# Reading the interface between a minibinder and an ArsR-family regulator

The target, an ArsR-family transcriptional regulator from Pseudomonadota: MNAHTTPDPILDTDAAAAVLAELGNGTRLTIFRLLVHAGPEGLAVGDIQSRLGIPWSTLSHHISRLVRVGLLEQVRDGRTLLCRPRHDTLNAVMGWLTEECNLPFVAEAHAGNGGAWRGQVPPPAE

The starting minibinder, 65 residues long: GRRAAERAFERFVRAVMRKWERVERVVEENGPDDLPDTLATTRYIVEQYLEDNREAFIARYLASQ

Predicted complex (target, then binder):
Amino acid sequence: MNAHTTPDPILDTDAAAAVLAELGNGTRLTIFRLLVHAGPEGLAVGDIQSRLGIPWSTLSHHISRLVRVGLLEQVRDGRTLLCRPRHDTLNAVMGWLTEECNLPFVAEAHAGNGGAWRGQVPPPAE
Amino acid sequence: GRRAAERAFERFVRAVMRKWERVERVVEENGPDDLPDTLATTRYIVEQYLEDNREAFIARYLASQ
Repeated sequence: MNAHTTPDPILDTDAAAAVLAELGNGTRLTIFRLLVHAGPEGLAVGDIQSRLGIPWSTLSHHISRLVRVGLLEQVRDGRTLLCRPRHDTLNAVMGWLTEECNLPFVAEAHAGNGGAWRGQVPPPAE
Repeated sequence: GRRAAERAFERFVRAVMRKWERVERVVEENGPDDLPDTLATTRYIVEQYLEDNREAFIARYLASQ
């Protein structure tokens, strides 16, 4: 009984907008990028706080918003609460966003596999 | 060659950004009070995601020639 969920495919504009709107905050984007860089096991919430230097209540608020839209998951490991990024959520949104752009003609002519773009979360630009 | 791959990538980016504009309108209609900052940050995420994949796109394009 594995409760590790894969988010449903992003099927419409409203679902994509909800995810992007939450990630479209400077602090939440920083949190997400930090977790992607840390790797699939993620970080303990205390480690995130130490790296960002923000108040606990502020961090908790942003984490809850990211969890709500499926960009993060929290996993309890004993006394430690780990935050892990959900790459499949962002990939689903970006896949949905690029879907029309991989029309069969374009895919045949250029990529041969236009629907297989497996984007990554960009590294920090700053 | 590479110039053709770059033009194909730019065409792809333009198509994606047109679809992004529809998402942007939904964010505007239902977005938070700090909307201008949210829209700019969100657009940045999409653009950076695409740019970070430029070389992968080009490599795949060239391999298919």

Two binder helices met the site. On the first, Phe12, Val16 and Lys19 lay against the target's Trp96 to Cys101 stretch, while Val23, Val26 and Val27 gathered around target Ala17. On the second, Thr38 and Thr41 sat by the target's Gly24 loop, and Tyr49 touched target Met94 and Trp117.

All structures here were predicted, and every binding outcome was computed from them, not measured.

## The Gly24 loop

My read on D37E with T41I was a large gain in predicted affinity. Binder Asp37 had only grazed target Gly24, whereas glutamate, one carbon longer, hydrogen-bonded to the backbone of target Gly26. Binder Ile41 kept threonine's contact with target Gly24 and added Asn25. Glycines leave a loop's backbone accessible, which may have suited both side chains. Both changes were carried forward.

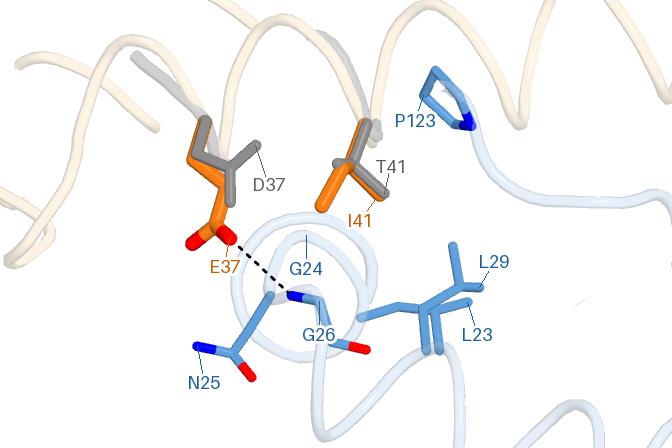
D37E and T41I by target Gly24, Asn25 and Gly26, with the old binder laid onto the new pose, old side chains gray, new ones orange and target residues blue. Only one of the repeated predictions is pictured each time, with dashes for its possible hydrogen bonds; the text counts only contacts that most of the models share.

## Along the Trp96 helix

Against the target, the K19R and D52R variant was predicted to perform on par with the best design so far, and it was not kept. Binder Arg19 preserved lysine's salt bridge to target Glu100 and its hydrogen bond to the Trp96 backbone, as suits another long cation. Binder position 52 traded a salt bridge with target Arg118 for a hydrogen bond to the backbone of target Ala116.

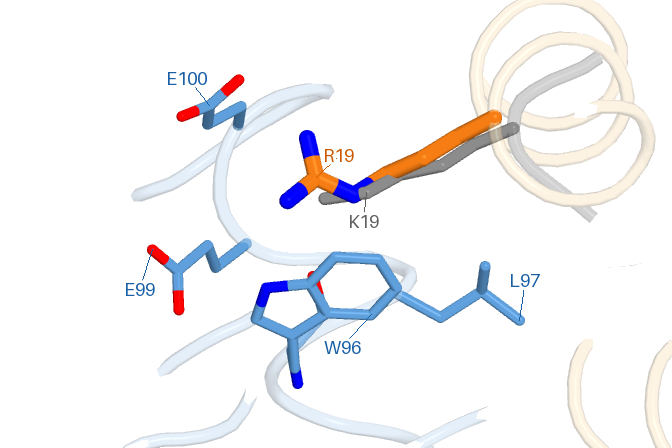
K19R beside target Trp96, Leu97 and Glu100.

When it came to V16F with V23I, modelled binding got worse. Binder Phe16 touched target Leu97 in place of Cys101, and binder Ile23 touched it in place of target Ala16. Binder Val46 lost its own contact with that leucine. The larger side chains may have crowded this patch, though neither was tested alone.

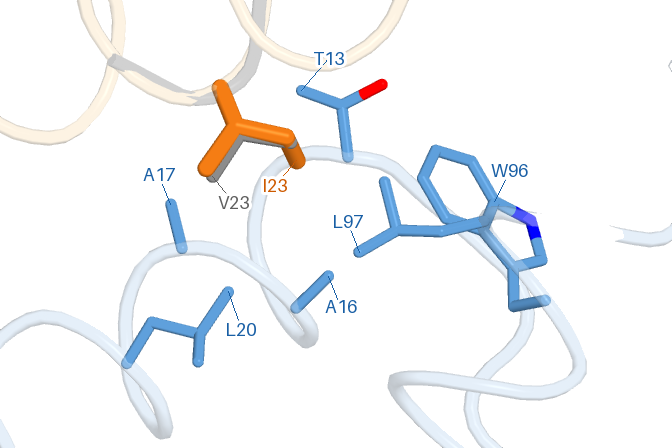
V23I among target Thr13, Ala17, Trp96 and Leu97.

The binder with Y49F was expected to bind about as avidly as the best design so far. Removing the hydroxyl cost a hydrogen bond to target His110, but the ring still lay against target Met94 and His110 and also reached Phe105. The ring therefore seemed to matter more than the hydroxyl. Tyrosine stayed.

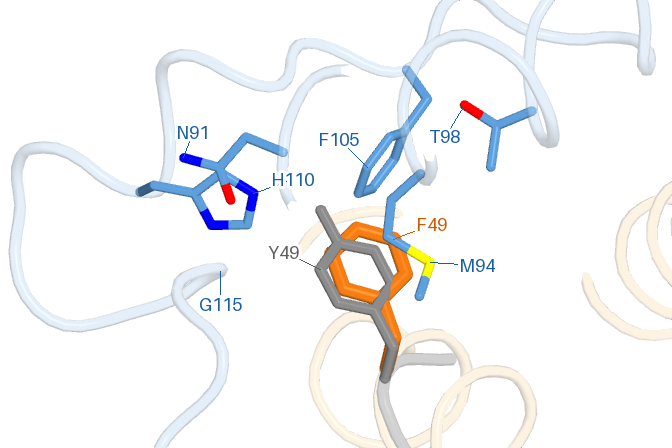
Y49F near target Met94, Phe105 and His110.

With F12W and K19T engineered in, the binder was predicted to be an essentially unchanged partner, and neither was kept. Binder Trp12 held target Thr98 and Val106 but let go of Cys101 and Leu103. Binder Thr19 still touched target Trp96 and Leu97, without lysine's salt bridge or backbone hydrogen bond. Either those bonds were dispensable or the tryptophan compensated.

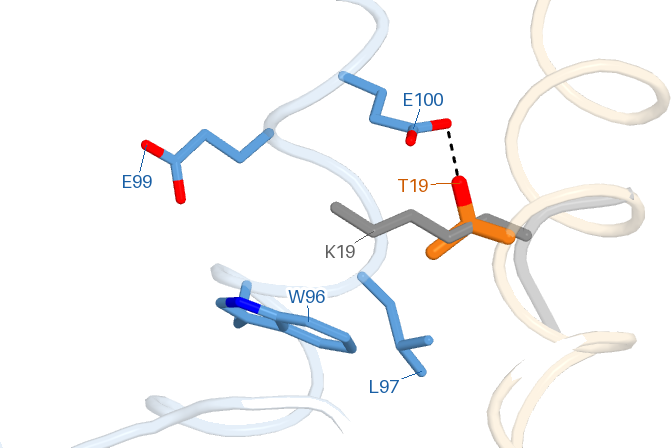
K19T beside target Trp96, Leu97 and Glu100.

## The loops and their adjoining helices

I read T38H with R60Y as a large loss in computed affinity. Binder Thr38 had hydrogen-bonded to the backbone of target Gly24; histidine rested on target Ala21 instead, and the bond from binder Glu37 to target Gly26 vanished too. Binder Tyr60 added target Pro104 and Glu108, while binder Phe57 lost target Leu103. A bulky ring disturbing the Gly24 loop contacts was a plausible cause, but was not isolated.

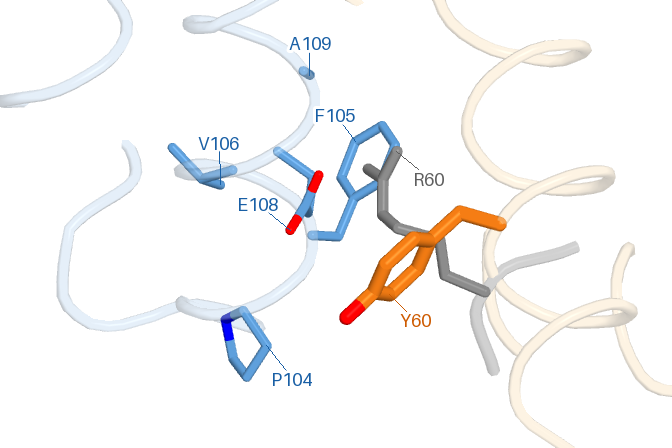
R60Y near target Pro104, Phe105 and Glu108.

The F12Y and K19H variant performed worse in the predictions than the best design so far. Binder Tyr12 kept only target Thr98, losing Cys101, Leu103 and Val106. Binder His19 replaced the salt bridge to target Glu100 with a hydrogen bond, and bonded to the backbone of target Leu97 instead of Trp96. New contacts from binder Trp20 and Asn30 apparently did not make up the difference.

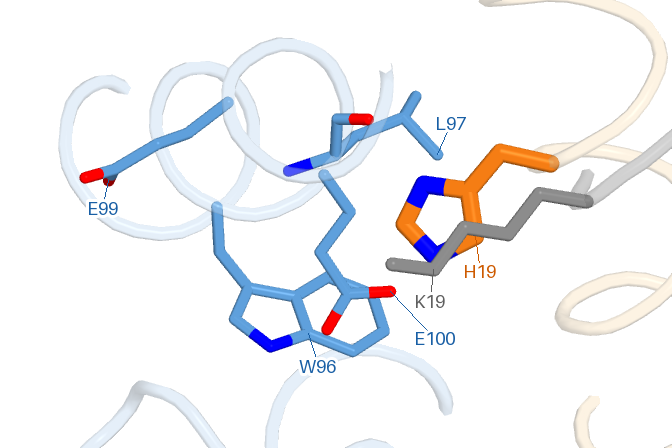
K19H with target Trp96, Leu97 and Glu100.

As for E37I, predicted binding got far worse. Isoleucine's side chain cannot hydrogen-bond, so the link to the backbone of target Gly26 disappeared, leaving only a brush with target Gly24. As a lone change, this was good evidence that the loop favored a polar partner at binder position 37.

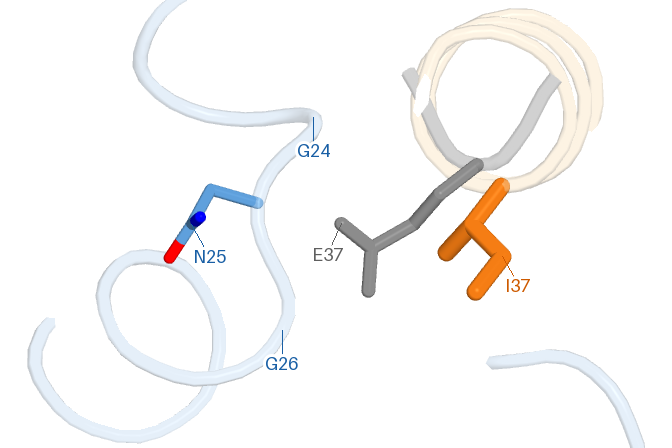
E37I by target Gly24, Asn25 and Gly26.

The binder with E37T and L50S was expected to bind far less avidly than the best design so far. It could not be placed reliably on the target, so there were no new contacts to interpret. Threonine was probably too short to replace glutamate's bond to target Gly26. Binder Leu50 had scarcely met target Thr98, but might have supported the binder's own fold.

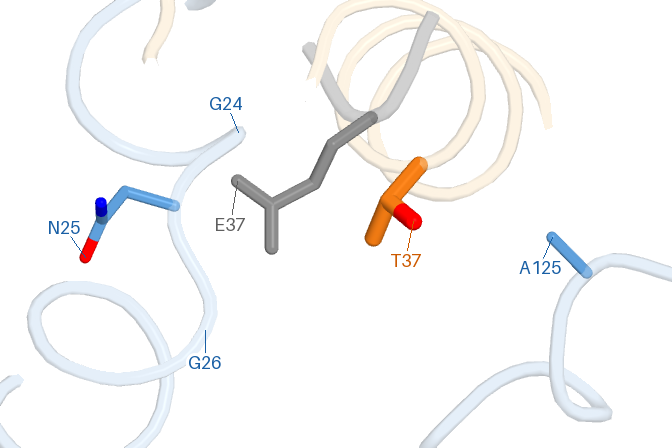
E37T with target Gly24, Asn25, Gly26 and Ala125.

With T42P built in, the target was predicted to find the binder much the same partner. Proline kept the contact with target Leu20 and added Leu23 and Gly24, while binder Ile41 moved from target Gly24 and Asn25 to Leu29 and Pro122. Proline usually strains a helix, and the added packing may have offset that cost. Threonine stayed.

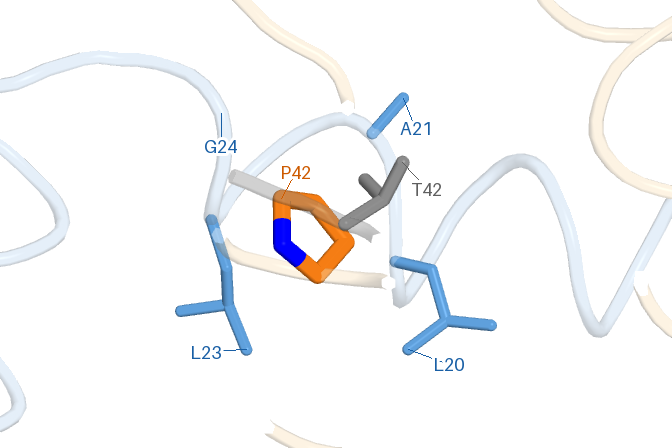
T42P against target Leu20, Leu23 and Gly24.

## The proline-rich tail and the wider site

My read on F12Y with Y44R was a gain in predicted affinity, and both were carried forward. Binder Tyr12 lost target Leu103, but this time kept Thr98, Cys101 and Val106 and hydrogen-bonded to His110. Binder Tyr44 had lain along target Gln120 to Pro123; arginine touched Pro122 and bonded to the Pro123 backbone. Proline-rich stretches offer free carbonyls, which could suit a long hydrogen-bond donor, though this pair did not separate the two contributions.

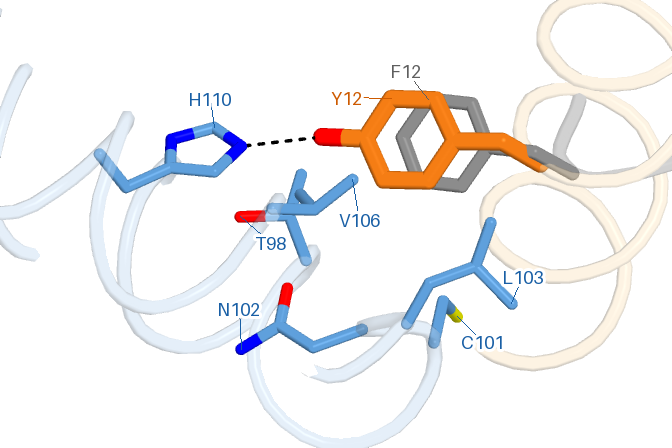
F12Y among target Thr98, Cys101, Val106 and His110.

Against the target, E37I on this new background was computed to perform far worse than the best design so far. Binder Glu37 had touched target Asn25 and bonded to the Gly26 backbone, whereas isoleucine merely skimmed target Gly24. A new contact between binder Val26 and target Asp14 did not rescue it.

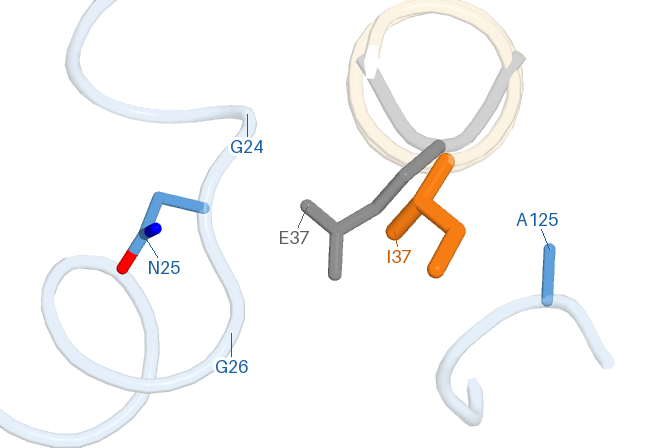
E37I near target Gly24, Asn25, Gly26 and Ala125.

When it came to K19N, modelled binding weakened. Asparagine bonded to the backbone of target Leu97 but gave up lysine's packing against target Trp96 and Leu97, its Trp96 backbone bond and its Glu100 salt bridge. Binder Glu37 also lost its hold on the distant Gly24 loop. Since threonine had been tolerated without lysine's polar bonds, the lost packing or the wider shift seemed the likelier cause.

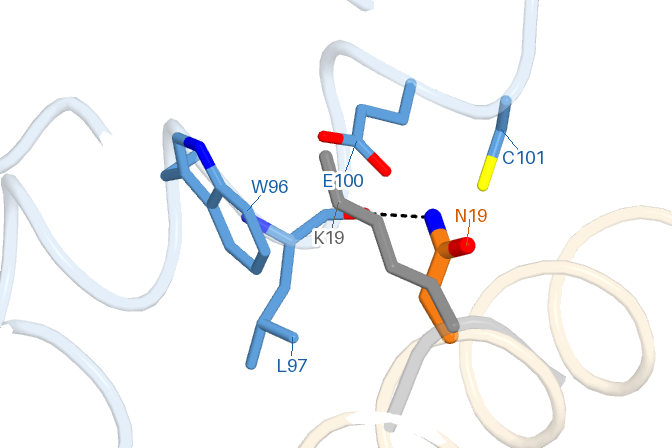
K19N beside target Trp96, Leu97 and Glu100.

## The Met94 and Ala17 patches

The binder with R22F and Y49Q was expected to bind far less avidly than the best design so far, and no dependable bound arrangement emerged. Binder Arg22 had hardly reached target Thr13, while binder Tyr49 had rested against target Met94 and Trp117. Losing that aromatic ring was the more obvious suspect, although the change at 22 could also have contributed.

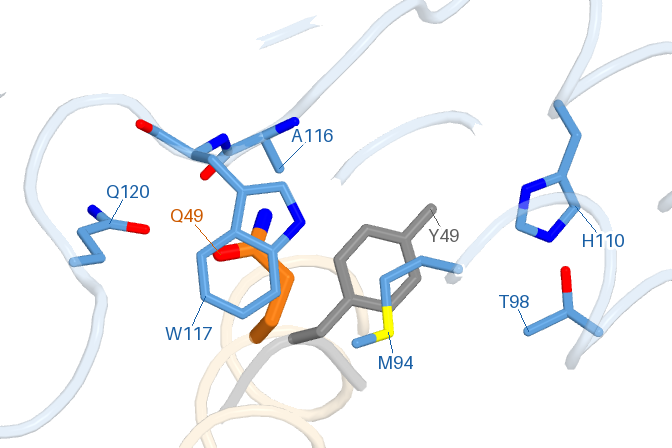
Y49Q near target Met94 and Trp117, with the variant laid onto the earlier design's pose.

With V27I engineered in, the target was predicted to find the binder a tighter partner, and the change was carried forward. Both side chains touched target Ala17 and Ala21, so the contacts alone did not explain the gain. The extra methyl group may have better filled the space over those small alanines.

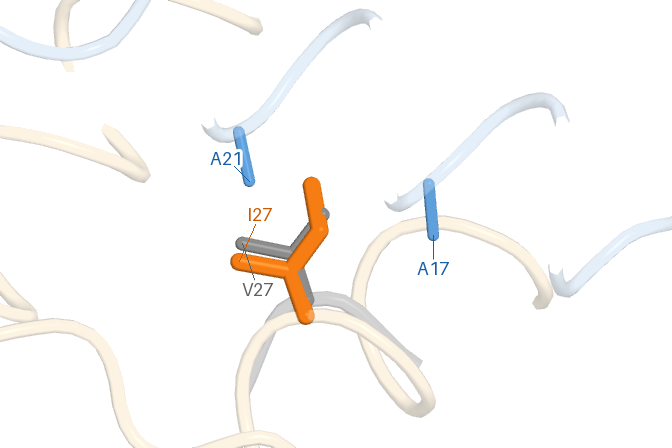
V27I against target Ala17 and Ala21.

## Around Thr98 and Trp117

I read Y12F with E29A as making no real difference to predicted affinity, and neither was kept. Binder Phe12 retained target Thr98 and Val106 and added Cys101, while binder position 29 made no lasting contact either way. The hydroxyl at 12 thus looked dispensable, hinting that Y44R mattered in the earlier gain, though it was never tested alone.

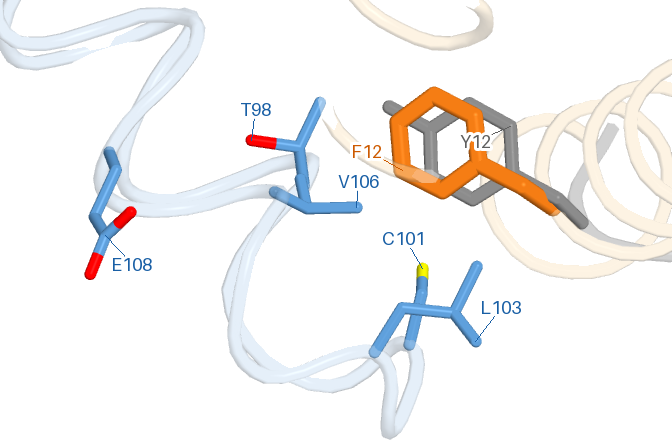
Y12F among target Thr98, Cys101 and Val106.

The Y12F and K19R variant was modelled as performing on par with the best design so far, which stayed in place. Either ring at binder position 12 touched target Thr98 and Val106. Binder Arg19 lost the bond to the target's Trp96 backbone, but kept the Glu100 salt bridge and extended its packing to Cys101. Binder Arg44 slipped off target Pro122 with no evident net cost.

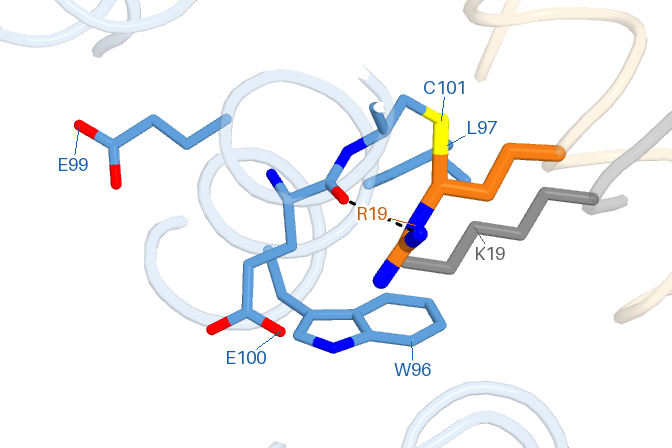
K19R with target Trp96, Leu97, Glu100 and Cys101.

As for Y49E with F57L, predicted binding got worse. Binder Glu49 still touched target Met94 and Trp117, even hydrogen-bonding to the tryptophan, but it put a charge against largely nonpolar side chains. Binder Leu57 kept target Phe105 and lost Val106, and binder Arg44 lost target Pro122. Removing either aromatic ring could have been responsible.

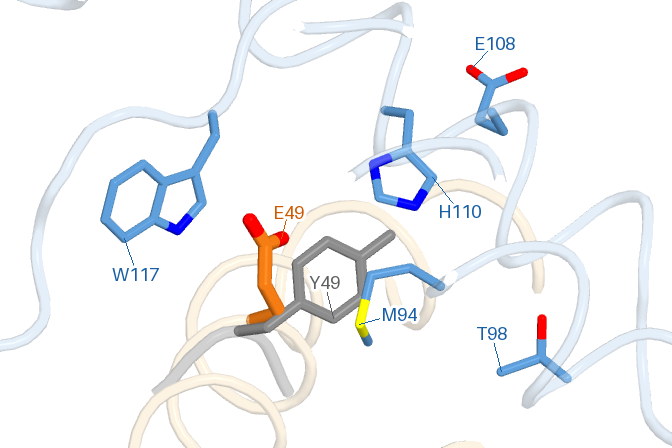
Y49E near target Met94, His110 and Trp117.

## What this target wants from a binder

The best design overall carried F12Y, V27I, D37E, T41I and Y44R, and was predicted to bind far better than the start: GRRAAERAFERYVRAVMRKWERVERVIEENGPDDLPETLAITRRIVEQYLEDNREAFIARYLASQ

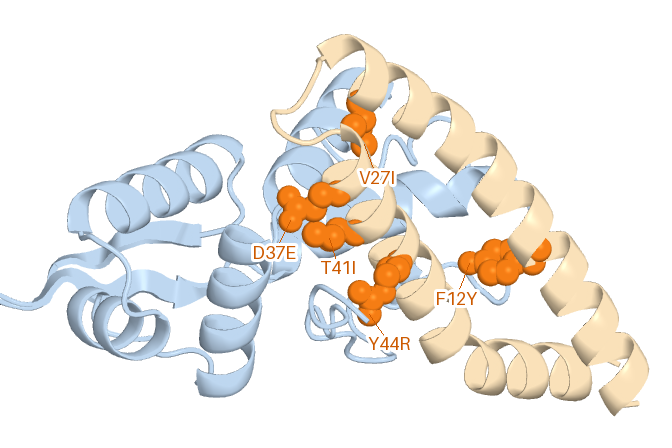
The whole final complex, with the target pale blue, the binder pale orange and the side chains that differ from the start as orange spheres.

The predictions most clearly favored glutamate at binder position 37, long and polar enough to reach the backbone of target Gly26, and isoleucine at 27, over target Ala17 and Ala21. Both preferences rested on single changes. Evidence from paired changes supported binder Thr38 and Ile41 at the target's Gly24 loop, and binder Arg44 at its proline-rich tail.

Elsewhere they allowed some choice. Tyrosine or phenylalanine served at binder position 49 against target Met94, and several aromatic rings served at 12 beside target Thr98. Binder position 19 accepted lysine, arginine or, in one pairing, threonine against target Trp96 and Leu97.

The predictions disfavored isoleucine at binder position 37 and asparagine at 19. With less certainty, because the changes came in pairs, they also argued against threonine at 37, histidine at 19 or 38, added bulk at 16 and 23 together, and glutamine or glutamate in place of the ring at 49.